Biochemist: What is the target, and where is its site?

Structural biologist: It is an archaeal protein of the DUF2203 family. The site is a mostly helical surface mixing charged, polar and nonpolar side chains.

Biochemist: Here is the target sequence: MSDTSEVPIYSGRPMSITDLLNHETAISEIPSGAKIVTIEEARMGLKEASRCLVELQAISDISGDLTEELDIILESYDSKHDHVTEIADYLASMIQSWHSVVKRLESTGARMACLELGRLEWYGVVDEKVVQYSWCIGEEDIEWYHELNSSFLSRKPLIEA

And the starting binder, a nanobody: EVQLVESGGGLVQPGGSLRLSCAASGRTDDLYFMAWFRQAPGQEREFVAGILWTSSATLYADSVRGRFTNSRDNSKNTLYLQMNSLRAEDTAVYYCAADGFGGTRGRRPRLSPDYWGQGTLVTVSS

In silico complex, binder last:
């Protein structure tokens, strides 16, 4: 039996419409070196992780707006070099912020499962099995998980004493 | 639980300058975006300038680019708008606005501010 699995690499890139319908890759085992956390650790990090998610969403939205503005300016300003340079500087600053925020997110153990829908996941353990704790914008706390070979839509409630 | 108070508005001649201030109070450590908007009589409120806390990058509406400068102090509690080369069409009530993390944990940010100040009037007239 092969024990090699394709490890999904978190990129932080904007998600497509396909991502909206299928937001995680099913895997058979976690990536080598992946951080596994307890539910308590994930919950303690949730405030910081959710702030990072909001920051990444804002950066993505601003970058998209600036790209659209750049396109309009290039069609409208055949000689307005300063406007193009200013927007390029903004975009460079957004890239730097993106990387900084991604590092903060990773320090909580969270992975960005879907940027557009605001979904975060952590590798954890339930009943001695490695799982993914699941949280989405709008939820008060981390109360769901799913097995590695399933996805967000098949989440199960965490049962706590 | 963020309050925003604008100041610095007034009467100025065309070509003149004004500096607006917006003092934020309350849970200011939760702010991630602050901006200036303005509303002239008979017009819709329009974006003027904004700043994203994490990058300190500023954004400007085309109508003010090169004339207005958005900035903040080191405490991150006060937003400034330096307005130079003022024109009659800059006459408006200027509003400070902000978004905070506390209101966005349960929803996607839209860069559509939840907190607003009461505004400060800027009149550019001979």

How are its mutants judged?

Structural biologist: Every effect comes from a prediction model's rating of the interface, so structures and outcomes alike are computed, not measured. Each mutant is built on and compared with the incumbent, the best design so far. Numbering is sequential and follows no antibody scheme.

Biochemist: What do A57L in CDR2 and R108N in CDR3 do?

Structural biologist: Neither old residue has assignable contacts, since the starting binder cannot be placed reliably. The modelled interface improves, making this mutant the incumbent. Leu57 rests against target Ser93, Met94 and Ser97, while Asn108 hydrogen-bonds to target Asp65. Either the larger nonpolar surface or the new bond could be responsible.

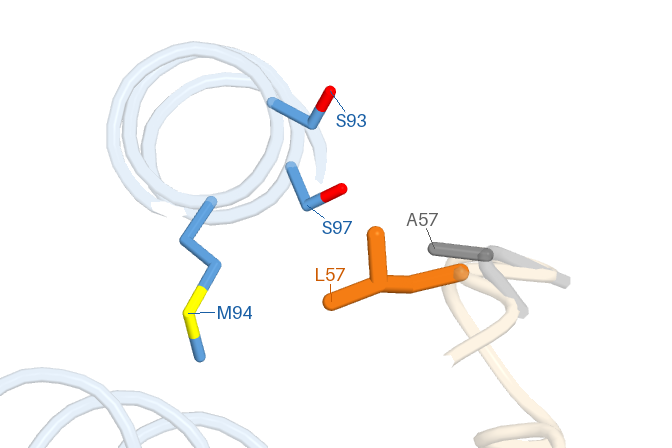
A57L beside target Ser93, Met94 and Ser97, with the old side chain gray, the new orange and target residues blue. Only one of the repeated predictions is pictured each time, with dashes for its possible hydrogen bonds; the text follows the consensus of the predictions, so the two can differ.

Biochemist: How about Y32W in CDR1 with T54Q in CDR2?

Structural biologist: Tyr32 touches target Val54, while Thr54 hydrogen-bonds to target Glu55 and meets target Arg104. The pair is predicted to impair binding, and no dependable pose remains. Both replacements are larger, so crowding at either position is plausible.

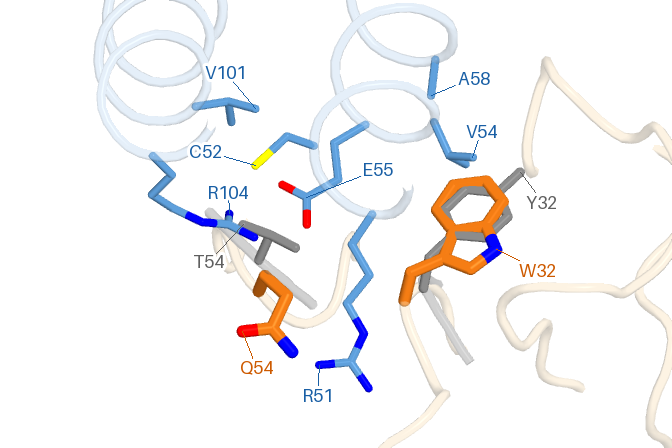
Y32W and T54Q near target Val54, Glu55 and Arg104.

Biochemist: And T54V alone?

Structural biologist: That removes the threonine hydroxyl bonded to target Glu55. It is a predicted gain and is kept. Binder Val54 nestles among target Arg51, Cys52, Glu55, Val101 and Arg104, with backbone hydrogen bonds to Glu55 and Arg104. Binder Trp53 adds a backbone bond to that glutamate, and binder Leu59 reaches target Tyr90. This pocket apparently prefers a nonpolar group of threonine's size.

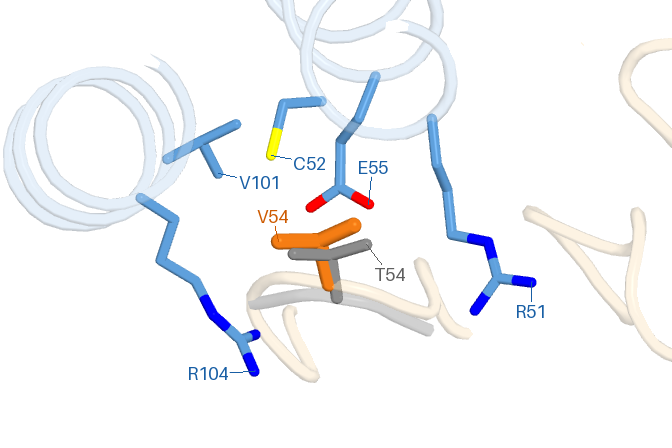
T54V among target Arg51, Cys52, Glu55, Val101 and Arg104.

Biochemist: What happens with R107Y in CDR3?

Structural biologist: Arg107 only grazes target Ala58 and Asp61. The modelled interface deteriorates. Tyr107 lies against both and gains a backbone bond to target Gln57, but CDR2 loses its contact with target Cys52 and backbone bonds to target Glu55 and Arg104. Those losses may outweigh the added packing.

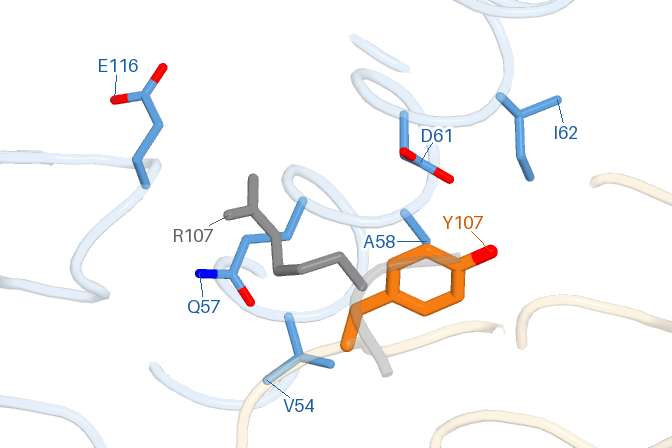
R107Y beside target Gln57, Ala58 and Asp61.

Biochemist: What of D30R in CDR1 together with N108A?

Structural biologist: Asp30 forms a salt bridge with target Lys47, and Asn108 bonds to target Asp65. The predicted loss is large, leaving the binder's placement uncertain. One swap puts positive charge near a lysine and the other deletes a hydrogen-bonding amide; either or both could be to blame.

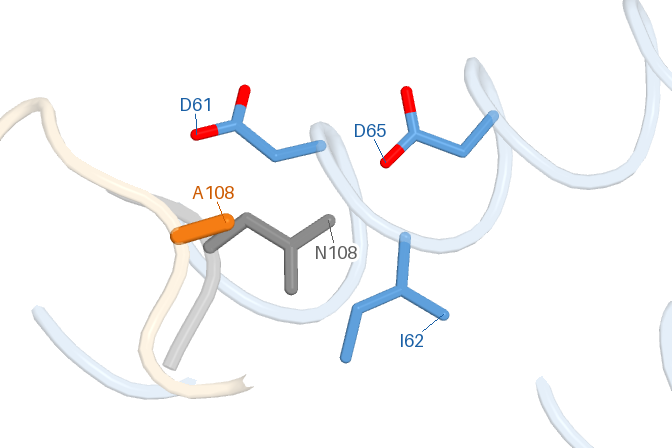
N108A near target Asp61, Ile62 and Asp65.

Biochemist: How does G103K in CDR3 fare?

Structural biologist: Gly103 has no consistent partner on the target. The swap is predicted to be beneficial and joins the incumbent. Lys103 merely brushes target Gly138, but binder Arg105 gains salt bridges to target Asp61 and Glu116, plus a bond to the latter's backbone. Some packing against target Cys52 and Ala58 disappears. The benefit looks indirect, perhaps through a reshaped loop.

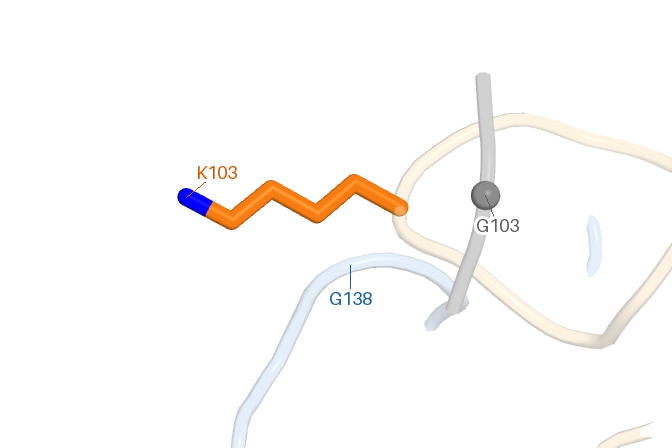
G103K beside target Gly138.

Biochemist: And G106P, in the same loop?

Structural biologist: Gly106 makes a backbone hydrogen bond to target Gln57. Proline is predicted to be deleterious. It only skims target Gln57 and Asp61, and binder Asn108 loses its hold on that aspartate, although packing against target Cys52 and Ala58 returns. Proline lacks an amide hydrogen and restricts the backbone, which probably ill suits this turn.

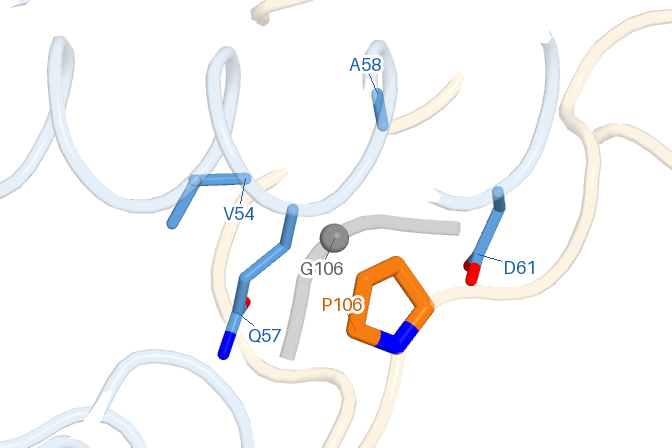
G106P near target Gln57 and Asp61.

Biochemist: What does R107N do?

Structural biologist: The arginine lies at the fringe of target Ala58 and Asp61. Replacing it brings a predicted loss. Asparagine touches both just as lightly, and binder Arg105 and Pro109 even gain packing, so the contacts don't explain this result.

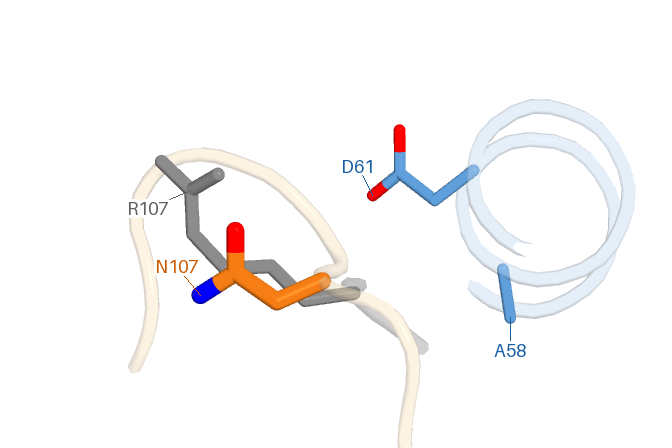
R107N beside target Ala58 and Asp61.

Biochemist: What about L52A in CDR2?

Structural biologist: Leu52 leans on target Glu55 and Ile59. The modelled interface deteriorates sharply, and no trustworthy pose emerges. With its neighbors unchanged, the loop seems to need leucine's nonpolar bulk to seat itself.

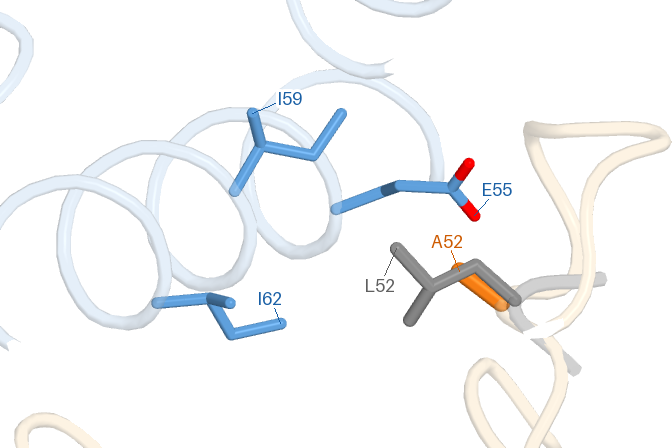
L52A near target Glu55, Ile59 and Ile62.

Biochemist: How does F101V in CDR3 turn out?

Structural biologist: Phe101 contacts target Ser50 and Val54. The swap is predicted to improve binding and is carried forward. Val101 keeps both partners and adds target Arg51. Binder Leu31 gains a backbone bond to that arginine, and binder Tyr32 settles against it and target Glu55, though CDR3 gives up some contact with target Asp61 and Glu116. The smaller side chain may let CDR1 approach more closely.

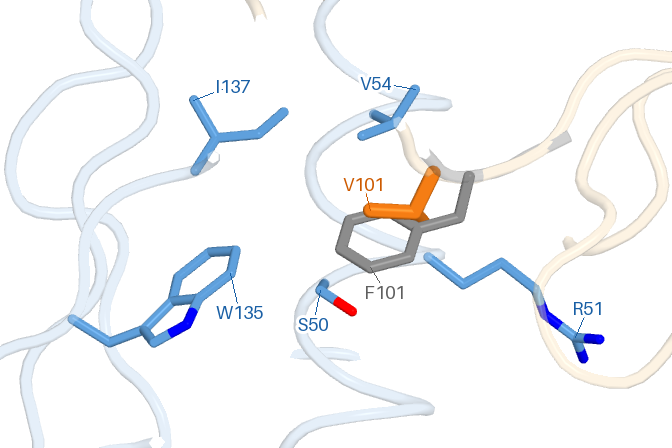
F101V beside target Ser50, Arg51 and Val54.

Biochemist: And L52A on this incumbent?

Structural biologist: Leu52 still sits against target Glu55 and Ile59. Again the predicted loss is large, with no reliable placement. Binder Val101 evidently does not compensate for the missing bulk.

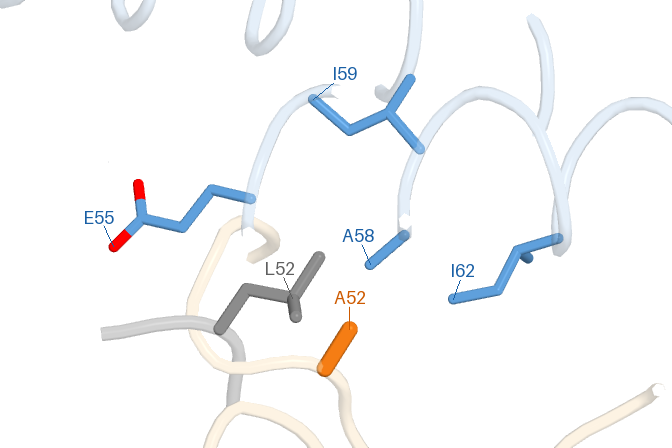
L52A near target Glu55, Ala58, Ile59 and Ile62.

Biochemist: Suppose L52A comes with G106P?

Structural biologist: Leu52 supplies that same packing, and Gly106 its backbone bond to target Gln57. The combination is predicted to be strongly deleterious, and the pose is unresolved. Each swap has been unfavorable alone, so both may contribute.

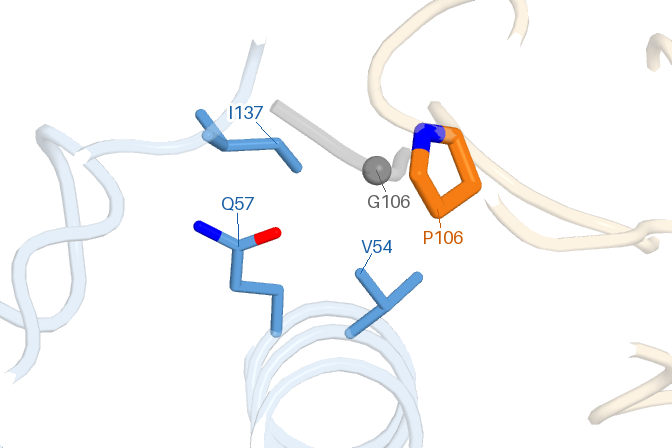
G106P near target Val54, Gln57 and Ile137.

Biochemist: And L52A with W53L?

Structural biologist: Beside Leu52 and its packing, Trp53 bonds through the backbone to target Glu55. This pair is predicted to be about neutral, so the incumbent stays. Ala52 touches target Glu55 but not Ile59, Leu53 preserves the backbone bond, and binder Tyr32 loses target Arg51. W53L thus offsets the alanine's cost, possibly because a smaller neighbor lets the loop resettle.

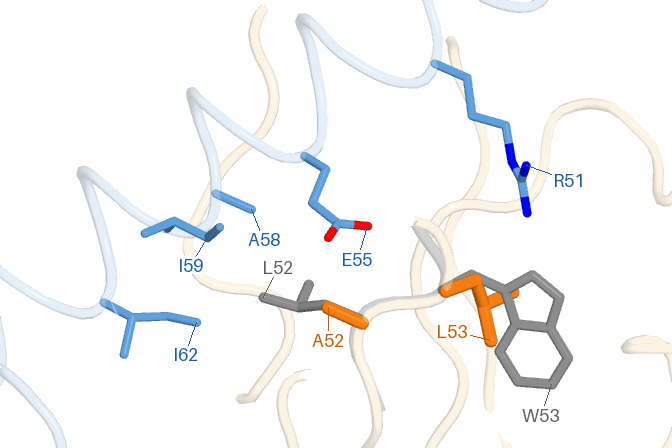
L52A and W53L beside target Arg51, Glu55 and Ile59.

Biochemist: What comes of Y32F?

Structural biologist: Tyr32 now lies against target Arg51, Val54 and Glu55. The modelled interface is essentially unchanged, and the swap is not kept. Phe32 trades target Arg51 for Ala58 and retains the others, suggesting the hydroxyl is dispensable.

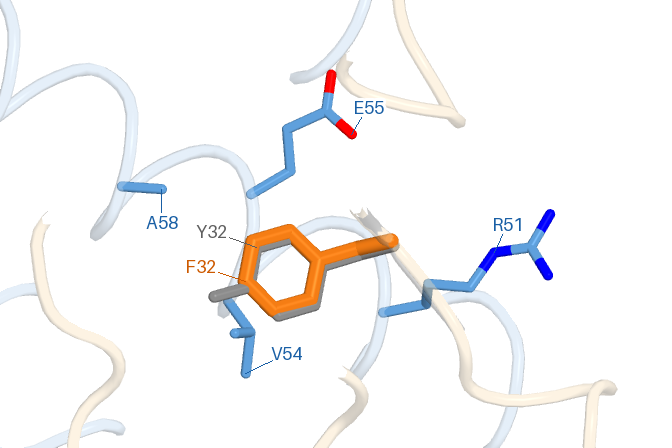
Y32F among target Arg51, Val54, Glu55 and Ala58.

Biochemist: What about V54F in the binder?

Structural biologist: That valine fits among target Arg51, Glu55, Val101 and Arg104, with a backbone bond to the glutamate. Phenylalanine is predicted to impair binding severely, and the binder has no convincing position. The ring is probably too large for the pocket.

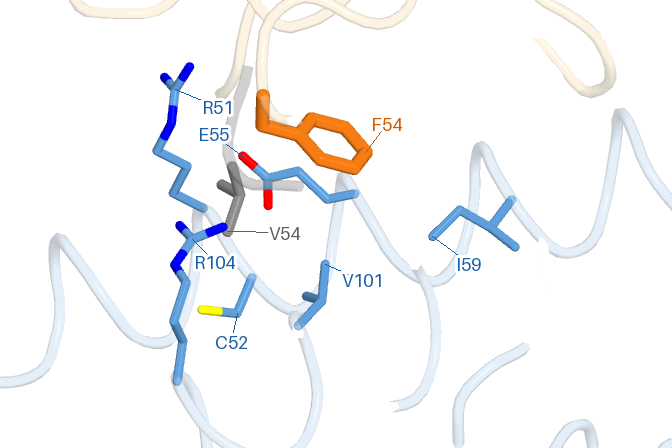
V54F among target Arg51, Glu55, Val101 and Arg104.

Biochemist: And S55K in CDR2 with R107D?

Structural biologist: Ser55 bonds to target Glu55 through both backbone and side chain and touches target Ser97; Arg107 grazes target Ala58, Asp61 and Glu116. The result is a large predicted loss. The binder adopts a different pose, where Lys55 forms a salt bridge with target Asp71 and meets target Leu74, while Asp107 has no lasting contact. Losing serine's compact bonding or adding an acid near acids could each explain it.

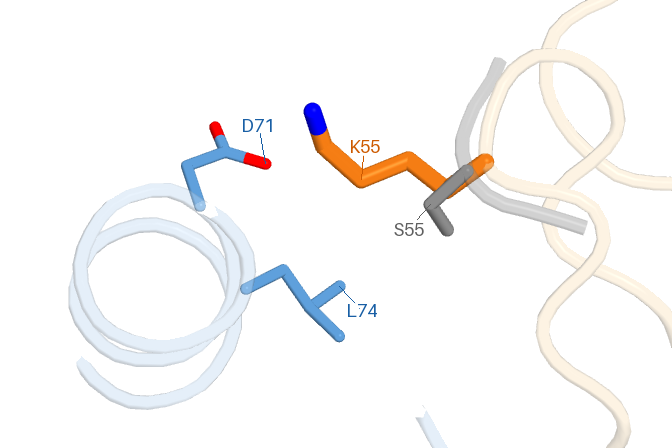
S55K beside target Asp71 and Leu74.

Biochemist: Which design comes out best overall?

Structural biologist: The incumbent carrying T54V, A57L, F101V, G103K and R108N, a large predicted gain over the start, with a confidently modelled interface. Its sequence is: EVQLVESGGGLVQPGGSLRLSCAASGRTDDLYFMAWFRQAPGQEREFVAGILWVSSLTLYADSVRGRFTNSRDNSKNTLYLQMNSLRAEDTAVYYCAADGVGKTRGRNPRLSPDYWGQGTLVTVSS

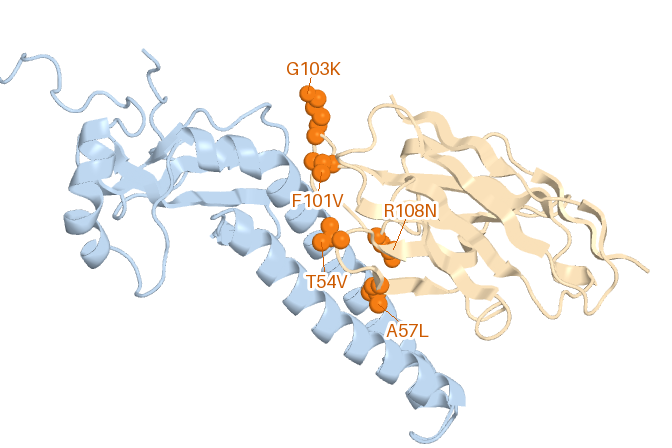
The final complex, with the target pale blue, the binder pale orange and side chains differing from the start as orange spheres.

Biochemist: So what does this target want from a binder?

Structural biologist: The predictions favor a CDR2 that holds target Glu55 through backbone bonds from binder residues 53 to 55 and the Ser55 hydroxyl. They favor compact, nonpolar valine at binder positions 54 and 101, both beside target Arg51, and accept tyrosine or phenylalanine at 32. Binder Leu52, Leu57 and Leu59 cover target Ile59, Met94 and Tyr90, respectively.

In CDR3 they favor Lys103, Gly106 and Arg107, with Arg105 pairing with target Asp61 and Glu116, and Asn108 bonding to target Asp65. The separate contributions of binder Leu57 and Asn108 remain unknown. CDR1 offers target Lys47 an acid, Asp29 in the final model.

They disfavor a bulky ring at binder position 54, proline at 106, tyrosine or asparagine at 107, and alanine at 52 while Trp53 remains. Tryptophan at 32, glutamine at 54, lysine at 55, alanine at 108 and charge reversal at 30 or 107 also look risky, though that evidence comes only from paired swaps.